Interviewer: The target is a dinitrogenase iron-molybdenum cofactor biosynthesis protein from a Clostridiaceae bacterium.

Its sequence: MKIAITTSGPSLEDELDKRFGRAETILVYDTDTHFVEVINNAAGAPSGGAGIAAAQRLVDRDVAAVITGQVGPNALRVLEAAGIRLVQGFPGSAKSNLDAFKAGNMGDLQQFVPLHSVK

The starting antibody Fv, each chain numbered sequentially: VH: EVKLVESGGGLVKPGGSLKLSCAASGFTFSNYRMSWVRQTADKRLEWVASIFLNKYTTYSGSVKGRFTISRDIARNILYLQMSSLRSEDTAMYYCARRPQGGIETGHWGQGTLVTVSS VL: DVVVTQTPLSLPVSLGDQASISCRSSEVHLSLIKYNFLEWYLQKPGQSPKLLIYKASRRAPGVPDRFSGSGSGTDFTLKISRVEAEDLGVYYCFDQLSTDKKFGGGTKLEIK

The two are predicted to dock like this:
């Protein structure tokens, strides 16, 4: 399966970035092949749509889960509809977060903005 | 092997309460969006409730305020607490694991029957 | 309130025919969201529903390639290129992106 991590830079040594839509890069790790794809998340992102754009990049790649820290309401709607698991990242490198995830030591995202449900 | 087993259905009078359970196995339950879906005797399907995160639950308009979806992550059990039951709540209740991120998932249990009758 | 209209309600076919089922959702999704999270299910007699198609056009694992889904926005179609006996039953569509999610009313595919 494929696991995404929002990061400040393109290496597993770079820090987790808690901002889902505003992180500079997203690393996509394939648990079957151990390959890491680097996604430029900052380039061409429209103002106000960064969360949706980031979510759609994960949908494009059939990502099963994302390790991040904060998700806004529009991104949450897309990630929920796609069934992408939201995992709470911790301060540290992308590698340390990935290792903790593979060990089964991570839980659900804690900071998200629910879509306002109006009748 | 993915397995979902619903239980807790039965006959209940209008205004009564009932708690349904869904025992899940063969997957990490907390990693998946889970739903309750019901089917009435005329074969219509109706989505009832979903849980995506502990604080991200959604309900159909027909059950909002009367039903509560919840989960026990440690035991891999999904719940539906039903209150103020009405005759139109009579249905077969299915527990369903929803499709997820390019990984096939659409598994449904066998269902548990709820009959609301005087 | 979301309304999901599914047509036809009954679809009699001969084995080997092409079949086509339509689903229309009343909910307008945000234009920035390029994906359609529409699902198609088949319920055979005495069984629970089984997923055929997700994200409007992707086949679930084990689903034969004679099944195809298409459509976008509010209008979606399920096609069966050559109907086999095992394809008989009731088909339902379901929109995952809506906040008050609705199934279509069902289409019974049956031998005439």
């Amino acid at each position: 399966m494929k696991i995404a991590i929002t990061t400040s830079g393109p290496s597993l040594e770079d820090e987790l970035d808690k901002r889902f839509g505003r992180a500079e890069t997203i690393l996509v790790y394939d648990t079957d092949t151990h390959f890491v794809e680097v996604i430029n998340n900052a380039a061409g992102a429209p103002s106000g749509g960064a969360g949706i754009a980031a979510a759609q990049r994960l949908v494009d790649r059939d990502v099963a889960a994302v390790i991040t820290g904060q998700v806004g309401p529009n991104a949450l709607r897309v990630l929920e509809a796609a069934g992408i698991r939201l995992v709470q990242g911790f301060p540290g490198s992308a590698k340390s977060n990935l290792d903790a995830f593979k060990a089964g030591n991570m839980g659900d995202l804690q900071q998200f903005v629910p879509l306002h449900s109006v009748k | 092997e993915v397995k979902l087993v619903e239980s807790g259905g039965g006959l209940v009078k209008p205004g009564g309460s009932l708690k349904l359970s869904c025992a899940a196995s063969g997957f990490t339950f907390s990693n998946y969006r889970m739903s309750w879906v019901r089917q009435t005797a005329d074969k219509r399907l109706e989505w009832v409730a979903s849980i995506f995160l502990n604080k991200y639950t959604t309900y159909s308009g027909s059950v909002k305020g009367r039903f509560t979806i919840s989960r026990d992550i440690a035991r891999n059990i999904l719940y539906l607490q039903m209150s103020s039951l009405r005759s139109e709540d009579t249905a077969m209740y299915y527990c369903a694991r929803r499709p997820q991120g390019g990984i096939e998932t659409g598994h449904w249990g066998q269902g548990t029957l709820v009959t609301v009758s005087s | 309130d979301v309304v999901v209209t599914q047509t036809p309600l009954s679809l009699p076919v001969s084995l080997g025919d092409q079949a086509s089922i339509s689903c229309r959702s009343s909910e307008v999704h945000l234009s920035l969201i390029k994906y359609n999270f529409l699902e198609w299910y088949l319920q055979k007699p005495g069984q629970s529903p089984k997923l055929l198609i997700y994200k409007a056009s992707r086949r679930a694992p084990g689903v034969p390639d004679r099944f195809s889904g298409s459509g976008s926005g509010t209008d979606f179609t399920l096609k069966i290129s050559r109907v086999e006996a095992e394809d008989l039953g009731v088909y339902y569509c379901f929109d995952q992106l809506s906040t008050d999610k609705k199934f279509g009313g069902g289409t019974k595919l049956e031998i005439k």

Designer: All structures and binding effects here are model predictions, so experiments might show something different.

Interviewer: What is the expected effect of heavy Thr57Leu with heavy Gly101Asn?

Designer: They are expected to enhance binding, and this mutant becomes the current lead. Heavy Gly101, in CDR-H3, offers only a backbone hydrogen bond to target Ala82. Asparagine keeps that, adds one to the backbone of target Val63, and rests against target Asp62, Ala82 and Ile84. Heavy position 57 makes no lasting contact either way, so the asparagine is the likelier cause.

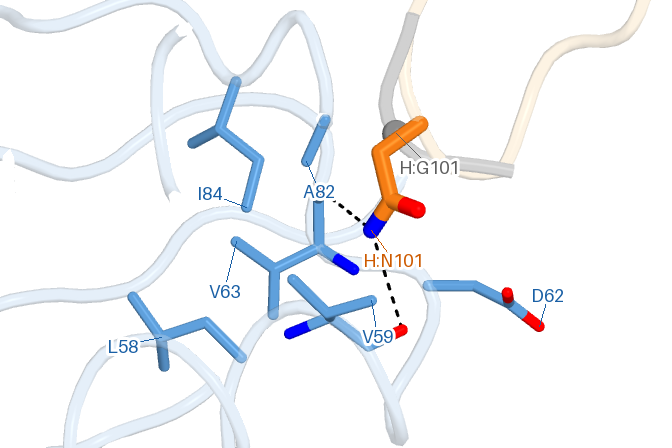
Heavy Gly101Asn near target Asp62, Val63, Ala82 and Ile84, with the old side chain gray, the new one orange and target residues blue. These views use one predicted model apiece and draw its polar contacts as dashes; the text follows the consensus of the predictions, so the two can differ.

Interviewer: Would light Tyr35Leu with light Leu97Gln bind less well than the current lead?

Designer: No, about as well by prediction, so the lead stays. In CDR-L1, leucine trades the tyrosine's hydrogen bond to target Asp60 for packing against target Gln56 and Val59. In CDR-L3, glutamine loses the backbone bond to target Arg77, but light His29 now meets that arginine. Losses and gains may cancel.

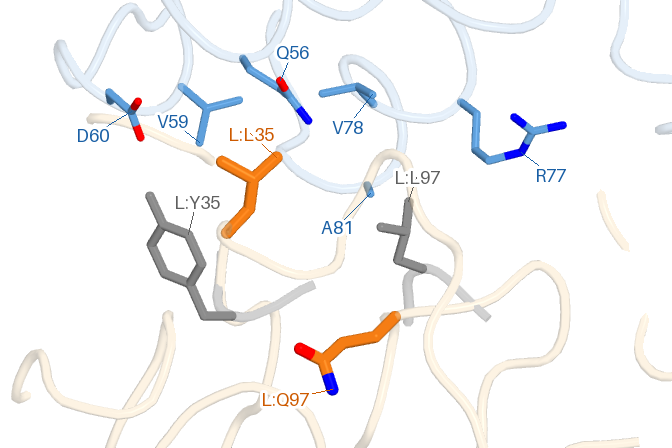
Light Tyr35Leu and Leu97Gln near target Gln56, Val59, Asp60 and Arg77.

Interviewer: Is heavy Lys55Gly with heavy Gln100Asn a stronger binder, a weaker one, or no change?

Designer: A weaker binder, as modelled. Heavy Lys55, in CDR-H2, hydrogen-bonds to target Gln110 and lies against target Phe112, and glycine does neither. Nearby, heavy Leu53 loses target Leu86 and Asp108. Heavy Asn100 settles closer to target Gly83, which apparently cannot make up for a loosened CDR-H2.

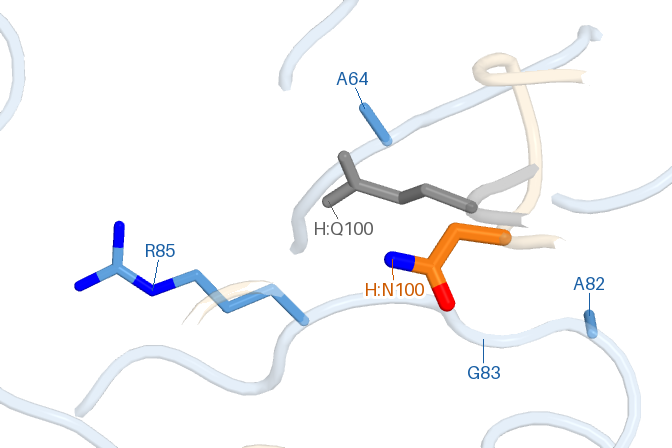
Heavy Gln100Asn near target Ala64, Ala82, Gly83 and Arg85.

Interviewer: Are light Phe37Arg and light Arg58Tyr tolerated without loss of affinity?

Designer: No, predicted affinity falls sharply, and the complex has no reliable arrangement. In the lead, light Phe37 covers target Val78, Ala81 and Ala82, a nonpolar helix surface ill suited to a charge. Light Arg58, in CDR-L2, forms a salt bridge with target Asp62 that tyrosine cannot make. Either swap could be responsible.

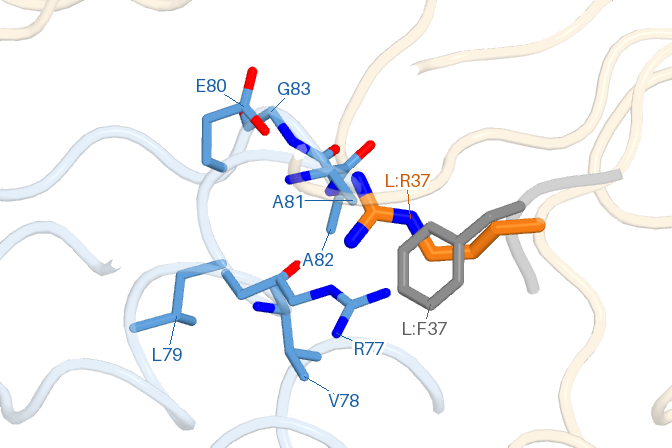
Light Phe37Arg overlaid on the lead's pose, near target Val78, Ala81 and Ala82.

Interviewer: What should heavy Asn101Asp with heavy Gly102Arg do to binding?

Designer: They are expected to diminish it. Arginine gains a salt bridge with target Asp62, which glycine only grazes, but aspartate keeps none of the asparagine's steady contacts. Its carboxylate cannot donate a hydrogen bond and may be repelled by that same target Asp62.

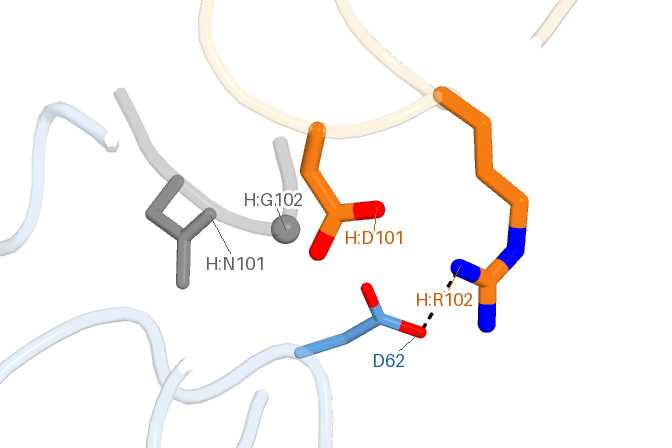
Heavy Asn101Asp and Gly102Arg beside target Asp62, with the old binder overlaid on the new pose.

Interviewer: Would heavy Asn31Gln with heavy Asn101Val bind less well than the lead?

Designer: Yes, less well in the prediction. Glutamine in CDR-H1 makes fuller contact with target Arg85. Valine fits against target Asp62, Val63 and Ala64, but the hydrogen bonds to target Val63 and Ala82 disappear. That suggests packing alone is not enough at heavy position 101.

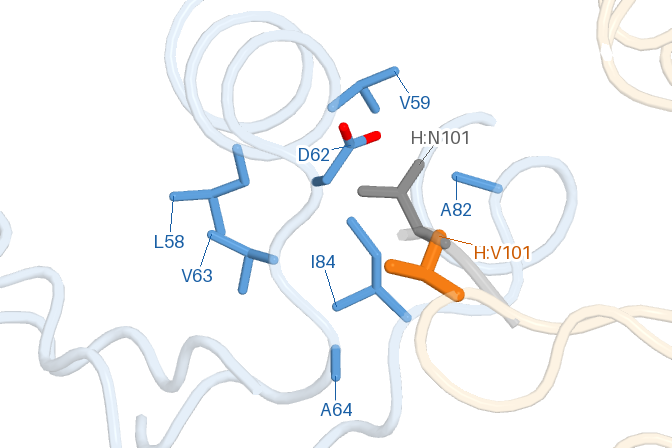
Heavy Asn101Val near target Asp62, Val63, Ala64 and Ala82.

Interviewer: Where do light Phe37Leu and light Gln96Arg fall: stronger, weaker or unchanged?

Designer: Much weaker, as computed, with no trustworthy placement on the target. Leucine stays nonpolar but lacks the broad ring that covers target Val78, Ala81 and Ala82. Light Gln96 bonds to the backbone of target Ala81, where arginine may be too bulky. Both swaps disturb one patch, so I cannot separate them.

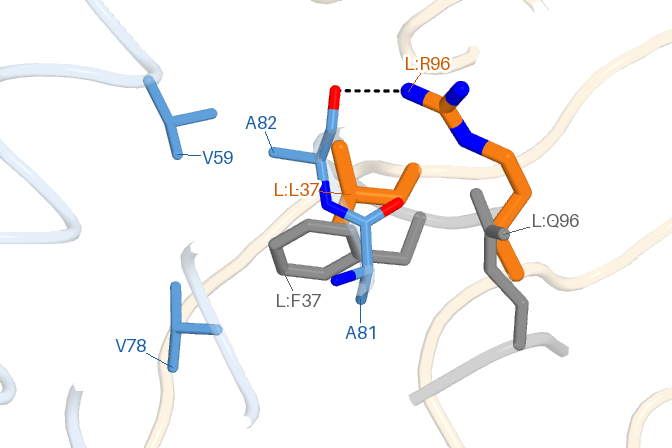
Light Phe37Leu and Gln96Arg near target Val59, Val78, Ala81 and Ala82.

Interviewer: Does affinity hold with heavy Phe52Arg and heavy Gly102Arg?

Designer: No, the predicted loss is large, and the binding mode becomes uncertain. Heavy Phe52, in CDR-H2, nestles among target Leu76, Leu79, Glu80, Gly83, Ile84 and Leu86. Putting a charge into that mostly hydrophobic site is probably costly. The earlier mutant with heavy Gly102Arg still has a defined pose, which points toward the phenylalanine swap without isolating it.

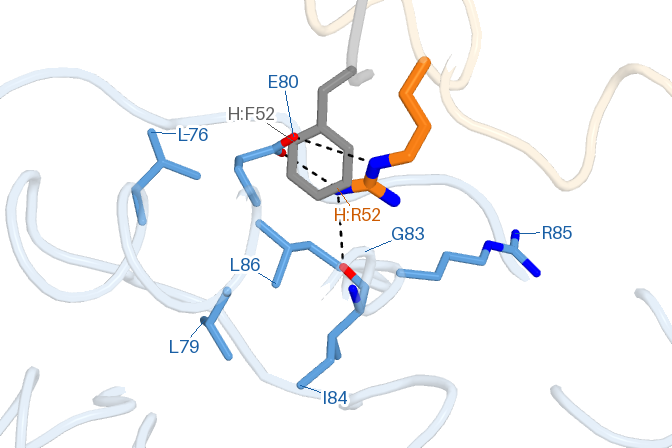
Heavy Phe52Arg near target Leu76, Leu79, Glu80, Ile84 and Leu86.

Interviewer: What effect is expected from heavy Lys55Asn with heavy Gly102Tyr?

Designer: Greatly diminished binding is expected. Asparagine loses the lysine's hold on target Gln110 and Phe112, and tyrosine finds no steady partner. Heavy Phe52 also slips from target Leu79 and Ile84, and heavy Leu53 from target Leu86. The added ring may crowd the interface and disturb this hydrophobic packing.

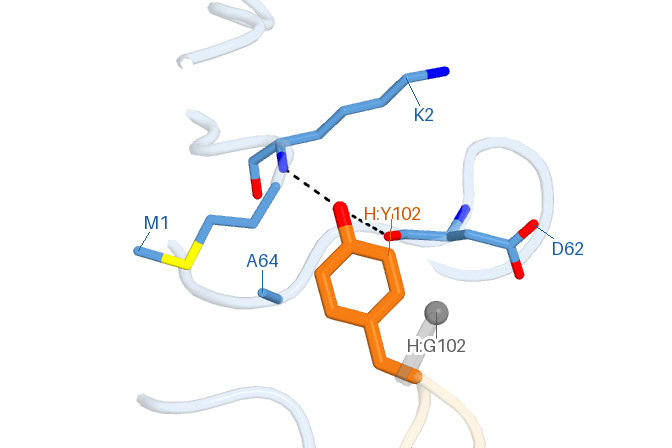
Heavy Gly102Tyr near target Met1, Lys2, Asp62 and Ala64.

Interviewer: Would heavy Arg33Asn with heavy Leu53Val bind less well than the lead?

Designer: Yes, it is modelled to bind less well. Heavy Arg33, in CDR-H1, holds target Glu80 through a salt bridge, a hydrogen bond and packing, while asparagine scarcely reaches it. Valine meets target Arg85 in place of the leucine's partners, target Leu86, Asp108 and Phe112. Both replacements seem too short.

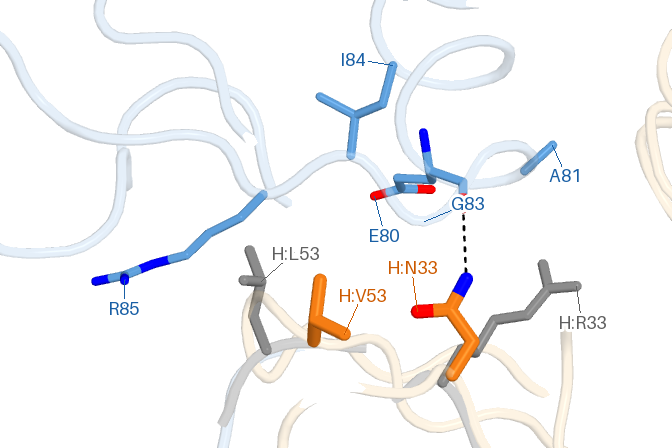
Heavy Leu53Val and Arg33Asn near target Glu80, Gly83 and Arg85, with the old binder overlaid on the new pose.

Interviewer: Stronger, weaker or no change for light Asn36Asp with light Leu97Glu?

Designer: Far weaker by prediction, with no dependable pose. In the lead, light Asn36 has no lasting contact, and light Leu97 bonds through its backbone to target Arg77. A mutant with glutamine there holds level, so I suspect the added negative charges, perhaps repelled by target Asp60 or Glu80. The contacts cannot settle it.

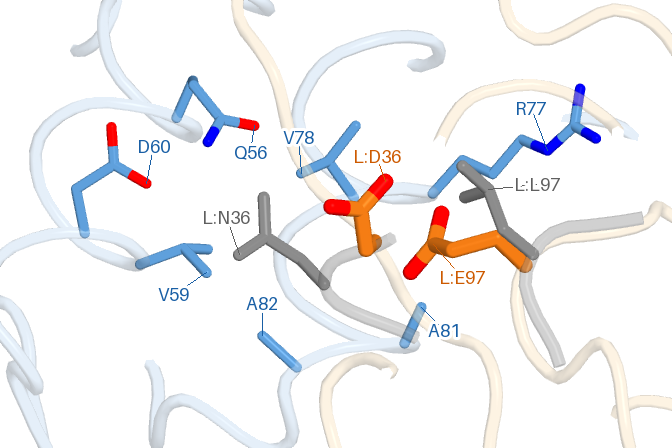
Light Leu97Glu and Asn36Asp overlaid on the lead's pose, near target Asp60, Arg77 and Ala81.

Interviewer: Are heavy Asn101Met and light Thr99Gln tolerated?

Designer: No, computed affinity drops. Methionine keeps the backbone bond to target Ala82 and touches target Val59, but loses the bond to target Val63. Light position 99, in CDR-L3, only skims the target with either residue. Again the asparagine's amide looks useful.

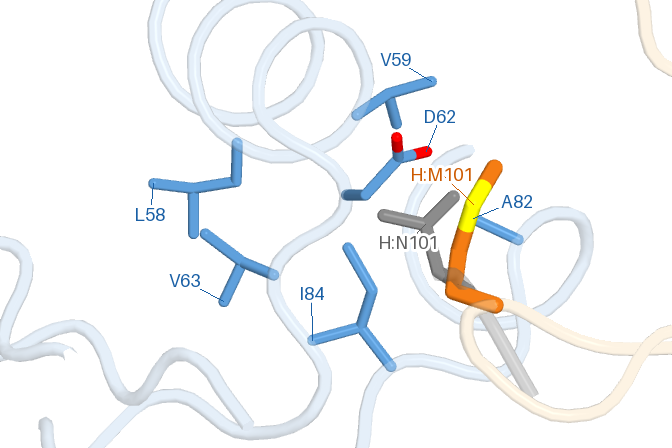
Heavy Asn101Met near target Val59, Asp62, Val63 and Ala82.

Interviewer: How are heavy Arg33Tyr and light Thr99Leu expected to affect binding?

Designer: They are expected to enhance it, and both carry forward into the new lead. Tyrosine gives up the salt bridge with target Glu80 but still packs against it and hydrogen-bonds to it, and heavy Tyr56 adds another bond there. Leucine reaches target Leu115 and His116, where threonine only brushes target Arg77. Either swap may contribute, but target Glu80 apparently needs no opposite charge from heavy position 33.

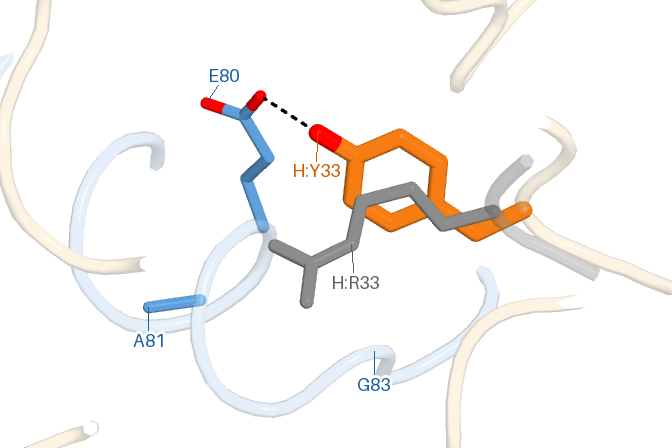
Heavy Arg33Tyr near target Glu80, Ala81 and Gly83.

Interviewer: Would light Leu32Arg with light Tyr35Phe bind less well than that lead?

Designer: No, predicted binding is about equal, and the lead stays. Arginine gives up the leucine's packing on target Ile52 and its backbone bond to target Gln56. Phenylalanine lacks the hydroxyl and loses the bond to target Asp60, but lies against target Gln56 and Val78. New hydrogen bonds from CDR-H3 to the backbone of target Gly83 and Val59 may compensate.

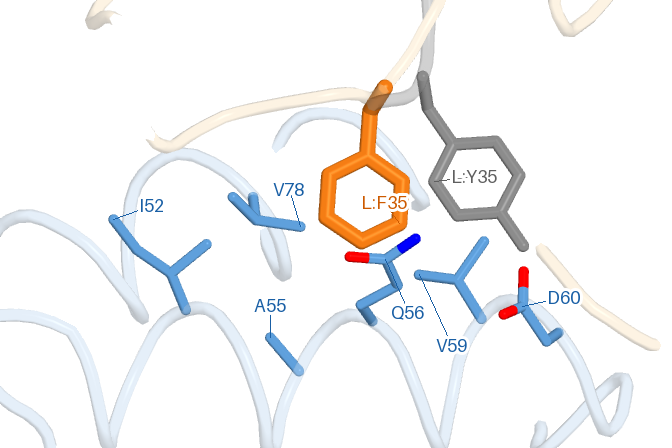
Light Tyr35Phe near target Gln56, Val59, Asp60 and Val78.

Interviewer: Which bin takes heavy Thr28Ser with heavy Asn31Pro: stronger, weaker or no change?

Designer: Stronger, as modelled, so this becomes the current lead. Neither new residue holds the target, and proline even gives up the asparagine's hydrogen bond to target Arg85. However, heavy Phe29 now meets target Met1, while heavy Tyr32 leans on target Arg85 and bonds to the backbone of target Leu86. Proline restricts the backbone, so it may reshape CDR-H1, though serine could also contribute.

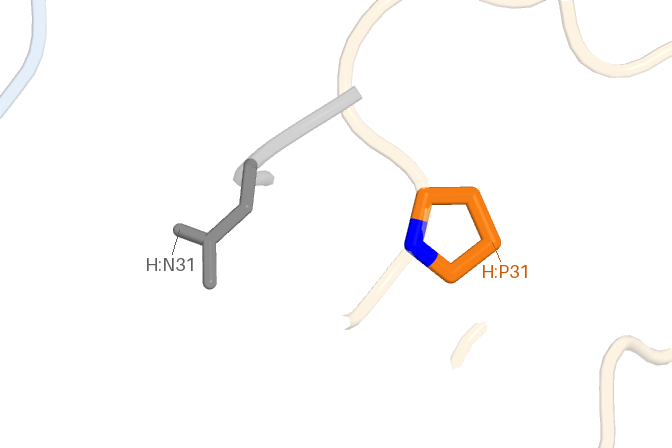
Heavy Asn31Pro, with the old binder overlaid on the new pose and no target residue close enough to draw.

Interviewer: Can light His29Asp and light Leu32Gly be made without losing affinity?

Designer: No, predicted affinity declines. Aspartate loses the histidine's hydrogen bond to target Arg77 and forms no salt bridge in its place. Glycine loses target Ile52 and Gln56. Light Glu27 also releases target Arg77, and light Lys34 loses its backbone bond to target Gln56. A more flexible CDR-L1 could explain why the losses spread.

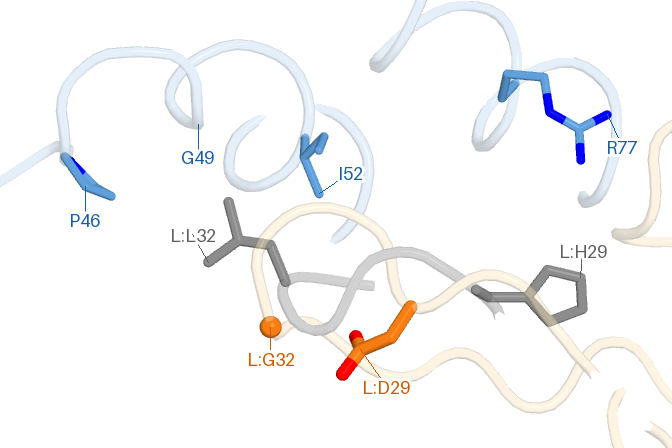
Light Leu32Gly and His29Asp near target Gly49, Ile52 and Arg77.

Interviewer: Which design is best overall?

Designer: The one combining heavy Thr28Ser, Asn31Pro, Arg33Tyr, Thr57Leu and Gly101Asn with light Thr99Leu. It is predicted to bind far better than the start, with a confidently modelled interface.

Its sequence: VH: EVKLVESGGGLVKPGGSLKLSCAASGFSFSPYYMSWVRQTADKRLEWVASIFLNKYLTYSGSVKGRFTISRDIARNILYLQMSSLRSEDTAMYYCARRPQNGIETGHWGQGTLVTVSS VL: DVVVTQTPLSLPVSLGDQASISCRSSEVHLSLIKYNFLEWYLQKPGQSPKLLIYKASRRAPGVPDRFSGSGSGTDFTLKISRVEAEDLGVYYCFDQLSLDKKFGGGTKLEIK

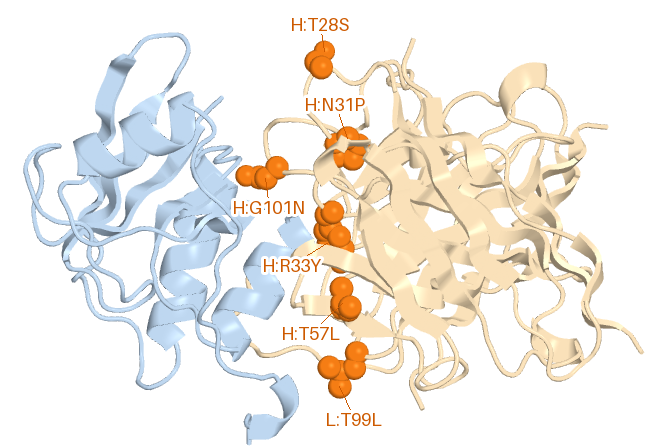
The whole final complex, with the target pale blue, the binder pale orange and side chains that differ from the start as orange spheres.

Interviewer: What does this target want from a binder?

Designer: The predictions favor aromatic rings on its nonpolar patches: heavy Phe52 against target Leu76, Leu79, Ile84 and Leu86, and light Phe37 over target Val78, Ala81 and Ala82. Heavy Leu53 extends the packing to target Phe112, and heavy Lys55 reaches target Gln110. They favor a neutral amide at heavy position 101 to bond with the backbone of target Val63, tyrosines at heavy positions 33 and 56 for target Glu80, and a CDR-H1 that presents heavy Tyr32 to target Arg85 and Leu86. Light Glu27 and His29 hold target Arg77, while light position 35 accepts other hydrophobic residues.

Since the swaps come in pairs, individual blame is tentative. Still, the predictions argue against replacing heavy Phe52 or light Phe37, shortening heavy Leu53 or Lys55, enlarging heavy Gly102, putting glycine at light position 32, or adding acidic residues to the contact loops.